# Designing a minibinder for a lasso peptide biosynthesis B2 protein

This site on the lasso peptide biosynthesis B2 protein from Halomonadaceae mixes aromatic and aliphatic side chains with arginines and other polar groups. The chemical problem is to cover the greasy patches without stranding polar atoms away from water.

Target sequence: MELTMLKTLRRFVRLPWHRKALLLESSLWLALAWVLVRGLPFRFWSRWLGHQAAGEVELDAVDRDSRALEICWSIRALNSRMGEPFTCLMLAMAAQWMMHRRRISSCLVLGTLTEQDAQRRPTFKAHAWVRDAGGVILGHQDEPYVALSSFVRCYPVRERAA

Starting binder, 89 residues: NEDEEDFAFSDYVLEFFELFIDVMNPLGGFFFRLSKSDKPSDEDEDRALRYVRYLRSIVEEFREADESGDPDALEEIVRKLREFLKEVQ

All structures and binding changes here come from a computational model, not from observation. Two binder helices face the target, and each mutant is made from and compared with the working design, the best binder so far.

## Mutant 1

In which direction do F9M, L49D and V52Y push predicted binding?

Result: Sharply downward, so none is kept. In the binder's second helix, Leu49 and Val52 originally rest against target Pro122, with Val52 also reaching Thr114, Gln116 and Thr123. Phe9, in the first helix, has no consistent partner. The mutant cannot be placed reliably, leaving the cause open.

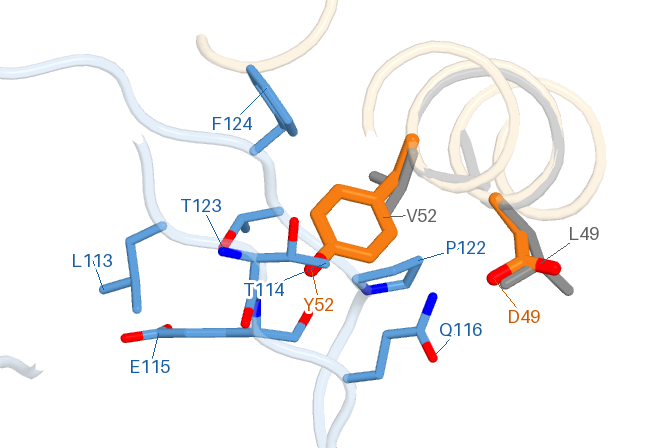
V52Y and L49D, overlaid on the earlier pose near target Gln116, Pro122 and Phe124, with old side chains gray, new ones orange and target residues blue. In every panel, a dashed line is a polar contact in that particular model; the text counts only contacts that most of the models share.

## Mutant 2

Up, down or flat: predicted binding after E15Q, F31A and V52L?

Result: Far down, with no dependable pose, and the starting design stays. In the first helix, binder Glu15 only grazes target Arg43, and Phe31 grazes Pro122. Losing a large ring or reshaping binder Val52 could disturb packing near that proline, but the effects cannot be separated.

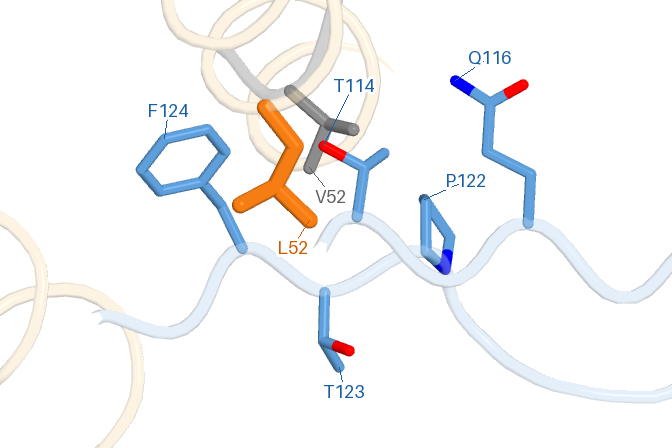
V52L overlaid on the earlier pose, near target Thr114, Gln116 and Pro122.

## Mutant 3

Is the mutant with M24G, L49D and V52Y predicted to be the better binder?

Result: Yes, and it becomes the working design. Binder Tyr52 lies against target Gln116, Pro122 and Phe124, a surface suited to a flat ring. Binder Gly24 nearly gives up methionine's contact with Phe124, and Asp49 has no regular partner. The pose shifts: binder Ser10 meets target Ser46 and Phe151, while binder Asp11 trades its salt bridge to target Arg43 for packing.

Mutant 1 shares L49D and V52Y, so either F9M is harmful there or removing Met24 makes room for this arrangement.

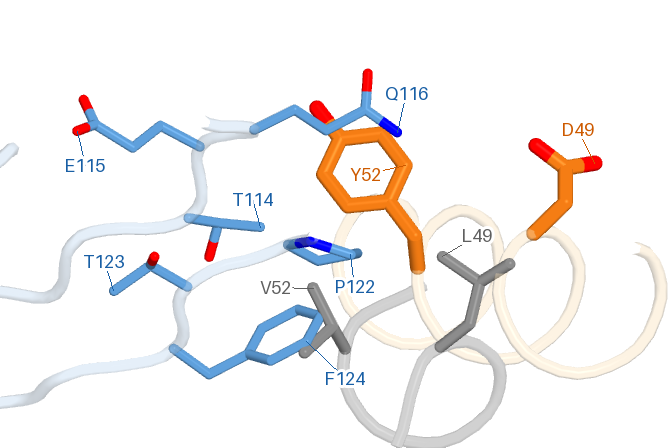
V52Y and L49D with target Gln116, Pro122 and Phe124.

## Mutant 4

How would L55M change the binder's predicted engagement with the target?

Result: It strengthens engagement and is carried forward. This second-helix position touches target Phe124 before and after. Methionine is unbranched and flexible, so it may fit the ring more closely. Elsewhere, binder Ser35 gains contact with target Arg121, and binder Leu14 leaves target Phe151.

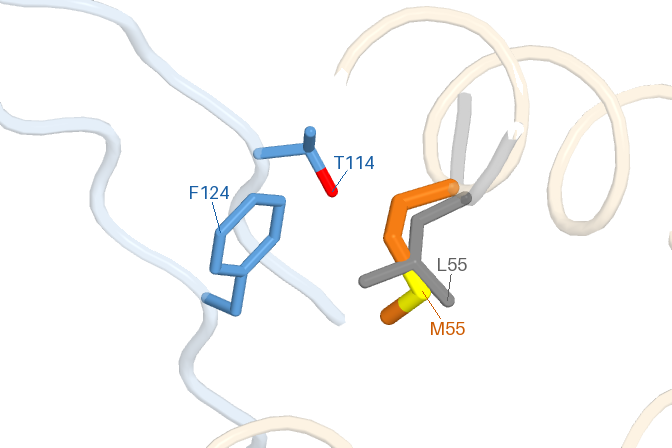
L55M beside target Thr114 and Phe124.

## Mutant 5

True or false: F16Y is predicted to favor binding relative to the working design.

Result: False; it strongly disfavors binding and is dropped. Either ring at this first-helix position meets target Leu148, but the leucine side chain offers a hydroxyl no partner, so burying one is probably costly. Binder Ser10 also loses target Ser46 and Phe151 while gaining a hydrogen bond to Gln52, suggesting that the helix is displaced.

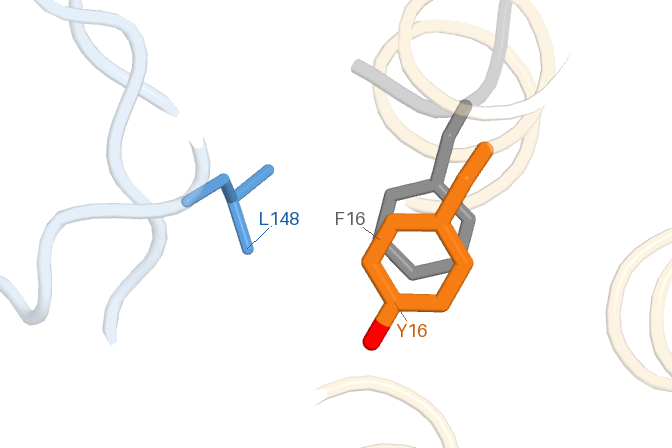
F16Y beside target Leu148.

## Mutant 6

Is the mutant with F9L and D44Q a predicted improvement over the working design?

Result: Yes, and both substitutions stay. Binder Phe9 lies against target Gln52, which the smaller leucine only brushes. Position 44, in the second helix, has no lasting target contact either way. Binder Leu14 regains target Phe151 and binder Phe32 reaches target Arg121, so the benefit may be indirect.

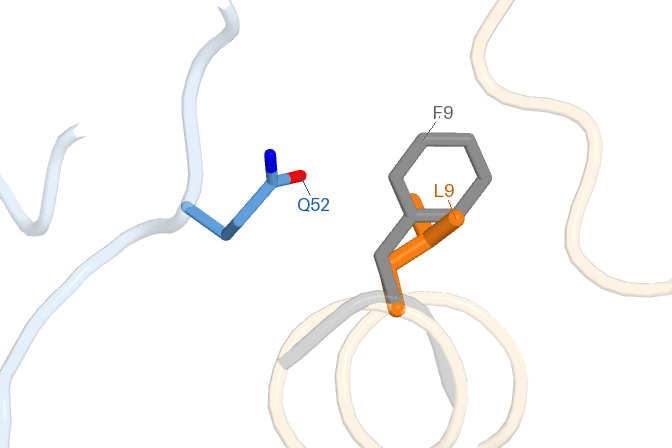
F9L beside target Gln52.

## Mutant 7

In which direction do F7D and F20Y push predicted binding?

Result: It stays about level, so the working design stands. In the first helix, binder Tyr20 keeps phenylalanine's packing against target Thr112, Phe124 and Lys125, adding hydrogen bonds to Thr114 and the Leu113 backbone. Binder Asp7 touches target Arg47, as Phe7 does, without a salt bridge. The substitutions may offset each other, or both may matter little.

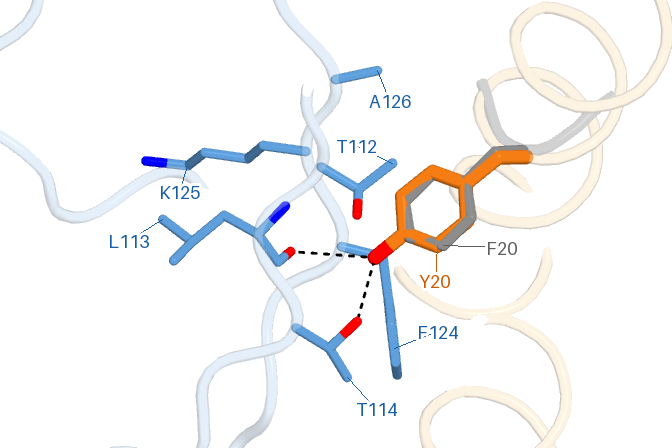
F20Y among target Thr112, Leu113, Thr114 and Phe124.

## Mutant 8

Up, down or flat: predicted binding after D11I and F20Y?

Result: Steeply down, with no trustworthy pose, and neither is kept. Since mutant 7 tolerates F20Y, D11I is the likelier cause. In the first helix, binder Asp11 packs against target Arg43 and hydrogen-bonds to its backbone, a polar role that isoleucine's side chain cannot fill.

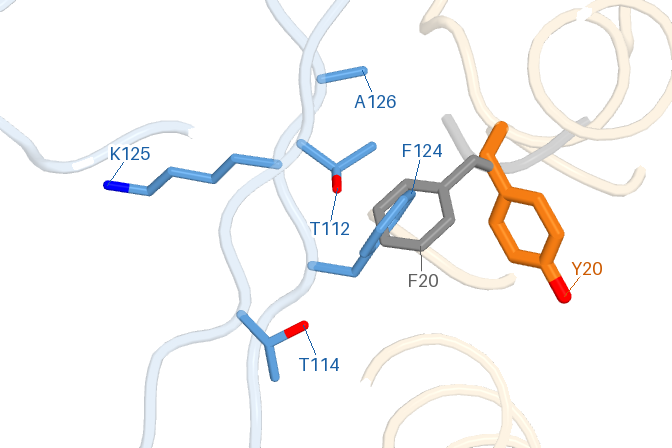
F20Y near target Thr112, Thr114 and Phe124.

## Mutant 9

Is the mutant with F31M, F62N and E67M predicted to be the better binder?

Result: No, it is far worse and is discarded. In the working design, binder Phe31 covers target Pro122 and Phe124, while second-helix Phe62 and Glu67 meet target Leu148 and Ala54, respectively. Removing two rings may cost too much nonpolar packing, though the uncertain pose prevents a firm diagnosis.

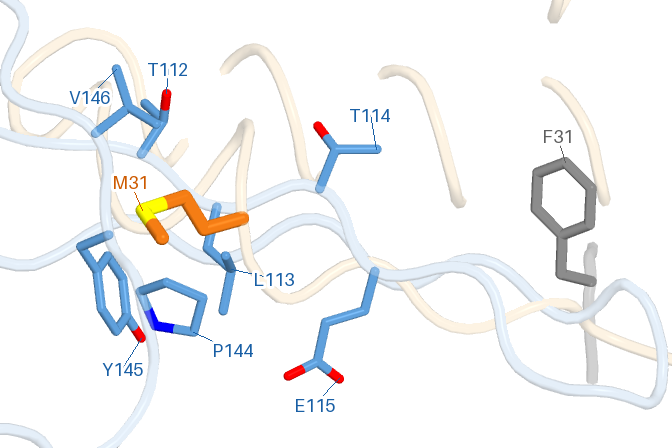
F31M overlaid on the earlier pose, with target Thr112, Thr114 and Val146.

## Mutant 10

How would F7E, F32S and F62I change predicted engagement with the target?

Result: They greatly weaken it and are set aside. The binder's original rings lie against target Arg47, Arg121 and Leu148, in that order. Aromatic faces suit both arginine and leucine, so losing all three may remove considerable support. With no reliable pose, no single substitution can be blamed.

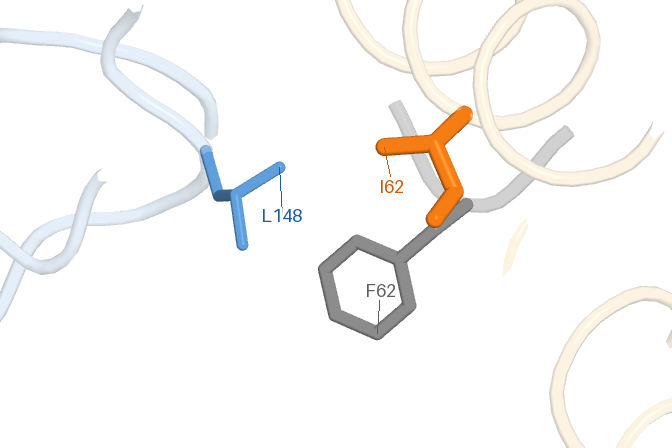
F62I overlaid on the earlier pose, beside target Leu148.

## Mutant 11

True or false: F32E, E45W and E67V together are predicted to favor binding.

Result: False; they disfavor it and are not adopted. Binder Glu32 hardly reaches target Arg121, despite the opposite charge, whereas Phe32 rests against it. Second-helix position 45 has no consistent partner before or after, and binder Val67 simply keeps the contact with target Ala54. The lost ring is a plausible, unproven cause.

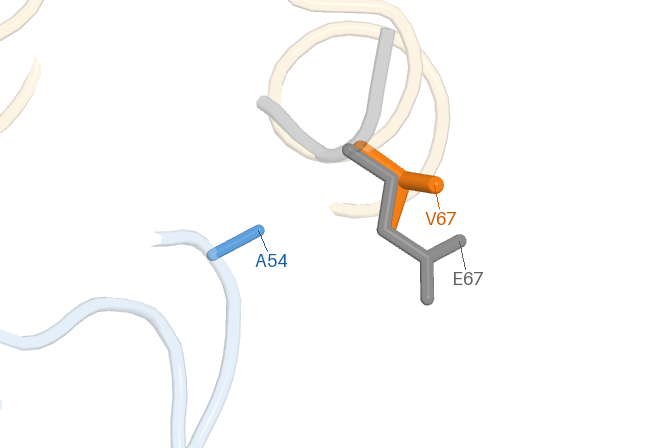
E67V beside target Ala54.

## Mutant 12

Is the mutant with D6E, F7E and D66V a predicted improvement?

Result: Yes, and it becomes the working design. Early in the first helix, binder Asp6 scarcely reaches target His51, but the longer glutamate hydrogen-bonds to it and to the Gln52 backbone. Binder Glu7 replaces ring packing with a salt bridge to target Arg47. In the second helix, binder Val66 retains target Ala54 but forfeits aspartate's hydrogen bonds to Gln52 and Ser149.

The new polar contacts may outweigh these and other losses, including that between binder Phe62 and target Leu148. Credit belongs to the set.

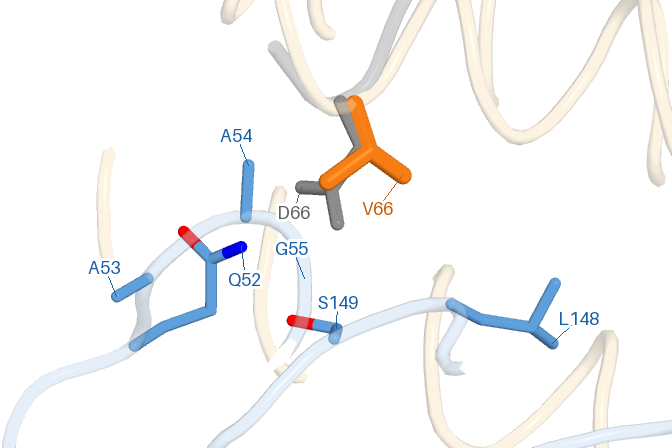
D66V near target Gln52, Ala54 and Ser149.

## Mutant 13

In which direction do E6Y, F31S and S35E push predicted binding?

Result: Far downward, with no credible pose, so the working design remains. The substitutions remove binder Glu6, which bonds to target His51 and Gln52, and binder Phe31, which covers target Arg121, Pro122 and Phe124. First-helix Ser35 only skims that arginine. Every mutant lacking Phe31 fares very poorly, suggesting that its ring matters, although it is never changed alone.

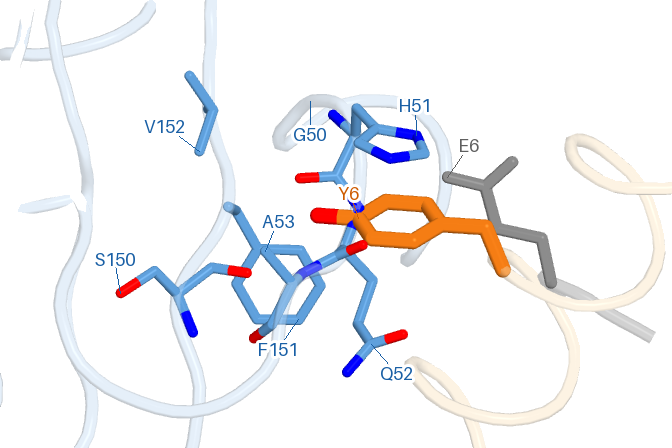
E6Y overlaid on the earlier pose, near target Gly50, His51 and Gln52.

## Mutant 14

Up, down or flat: predicted binding after L9R, F20Y and G28M?

Result: Up, and all three are carried forward. Binder Arg9 adds a hydrogen bond to leucine's contact with target Gln52. Binder Tyr20 again bonds to target Thr114 and the Leu113 backbone. Further along the first helix, binder Met28 reaches target Thr123 and Phe124, where glycine makes no regular contact, and may also stabilize the helix. Binder Arg56 gains a bond to the target's Thr114 backbone. Each substitution could contribute, but none is isolated.

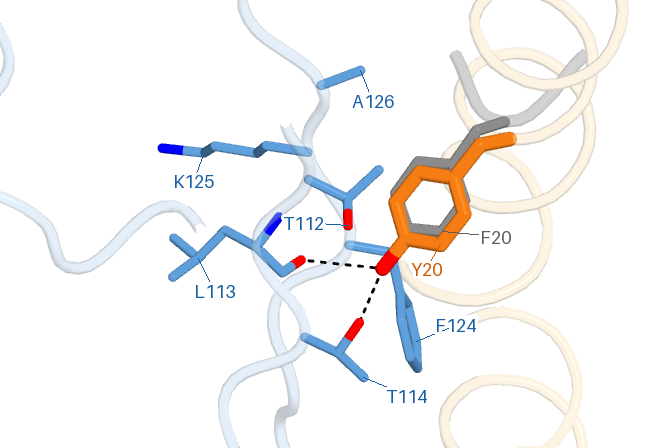
F20Y with target Thr112, Leu113, Thr114 and Lys125.

## Mutant 15

Is the Y52R mutant predicted to be the better binder?

Result: No, it is comparable, and Tyr52 stays. Binder Arg52 still lies along target Gln116 and Pro122 and adds a hydrogen bond from its own backbone to Gln116. It loses target Phe124, however, and binder Arg56 loses its bond to target Thr114. Gains and losses appear to balance.

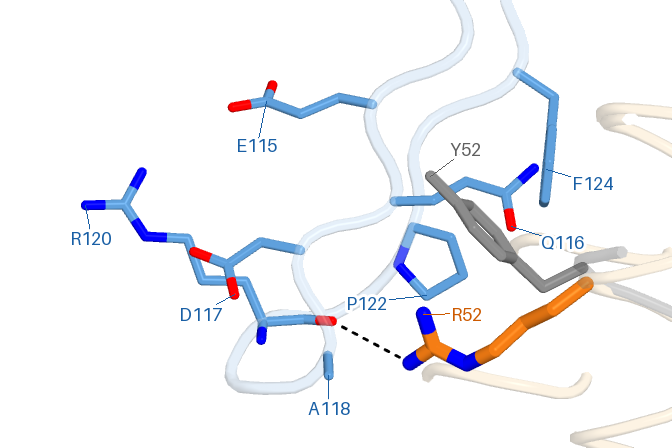
Y52R near target Gln116, Pro122 and Phe124.

## Mutant 16

How would E18K change predicted engagement with the target?

Result: It leaves engagement essentially unchanged and is not kept. Both side chains at this first-helix position rest on target Phe42. Since reversing the charge matters little, the contact probably relies on the methylene groups they share.

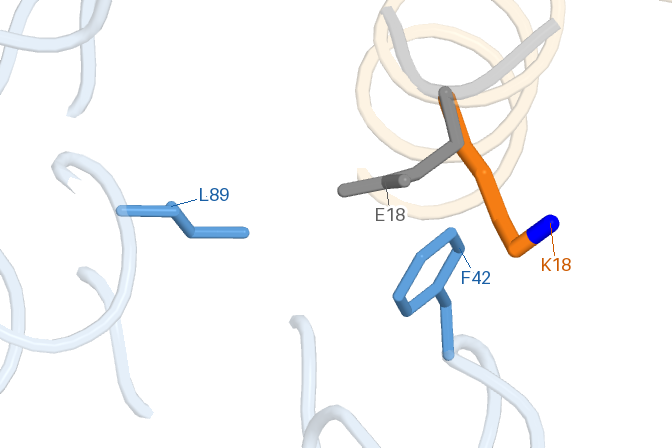
E18K near target Phe42 and Leu89.

## Mutant 17

True or false: E6Y, I21W and E67W together are predicted to favor binding.

Result: False; they disfavor it, and the working design is retained. Binder Tyr6 exchanges glutamate's hydrogen bond to target His51 for one to the Gly50 backbone, and spreads across Arg47, His51 and Gln52. First-helix Trp21 keeps isoleucine's contact with target Ala126 and bonds to its backbone. Binder Trp67 presses on target Ala54, which glutamate only brushes.

Binder Arg9 loses its packing against target Gln52, but contacts mostly increase, so they do not explain the decline.

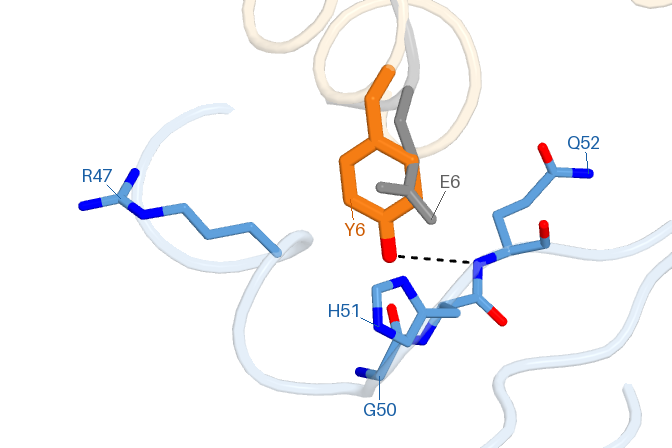
E6Y among target Arg47, Gly50, His51 and Gln52.

## What this target wants from a binder

The best design is mutant 14, predicted to bind far better than the start, with a confidently modelled interface.

Final sequence: NEDEEEEARSDYVLEFFELYIDVGNPLMGFFFRLSKSDKPSDEQEDRADRYYRYMRSIVEEFREAVESGDPDALEEIVRKLREFLKEVQ

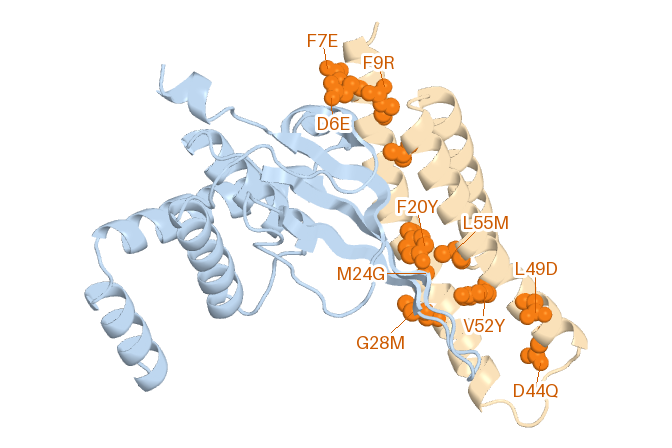
The final complex, with the target pale blue, the binder pale orange and side chains that differ from the start as orange spheres.

The predictions favor surrounding target Phe124 with nonpolar surfaces, supplied by binder Tyr20, Leu27, Met28, Phe31, Tyr52 and Met55. Methionine outperforms leucine at binder position 55, while position 52 accepts tyrosine or arginine. Binder Leu14 and Phe17 add hydrophobic packing, near target Phe42 and Leu110 respectively, although neither is varied.

Polar groups are favored where partners are within reach: binder Glu6 at target His51, binder Arg9 at target Gln52, binder Asp11 at target Arg43, and binder Tyr20 and Arg56 at target Thr114. Support for these comes from combined substitutions or modelled contacts alone. Binder position 18 accepts either charge.

The clearest thing to avoid is a hydroxyl at binder position 16, where phenylalanine is strongly preferred against target Leu148. Less directly, the predictions argue against making Asp11 hydrophobic, removing the Phe31 or Phe32 rings, and adding bulky aromatics merely to gain contacts.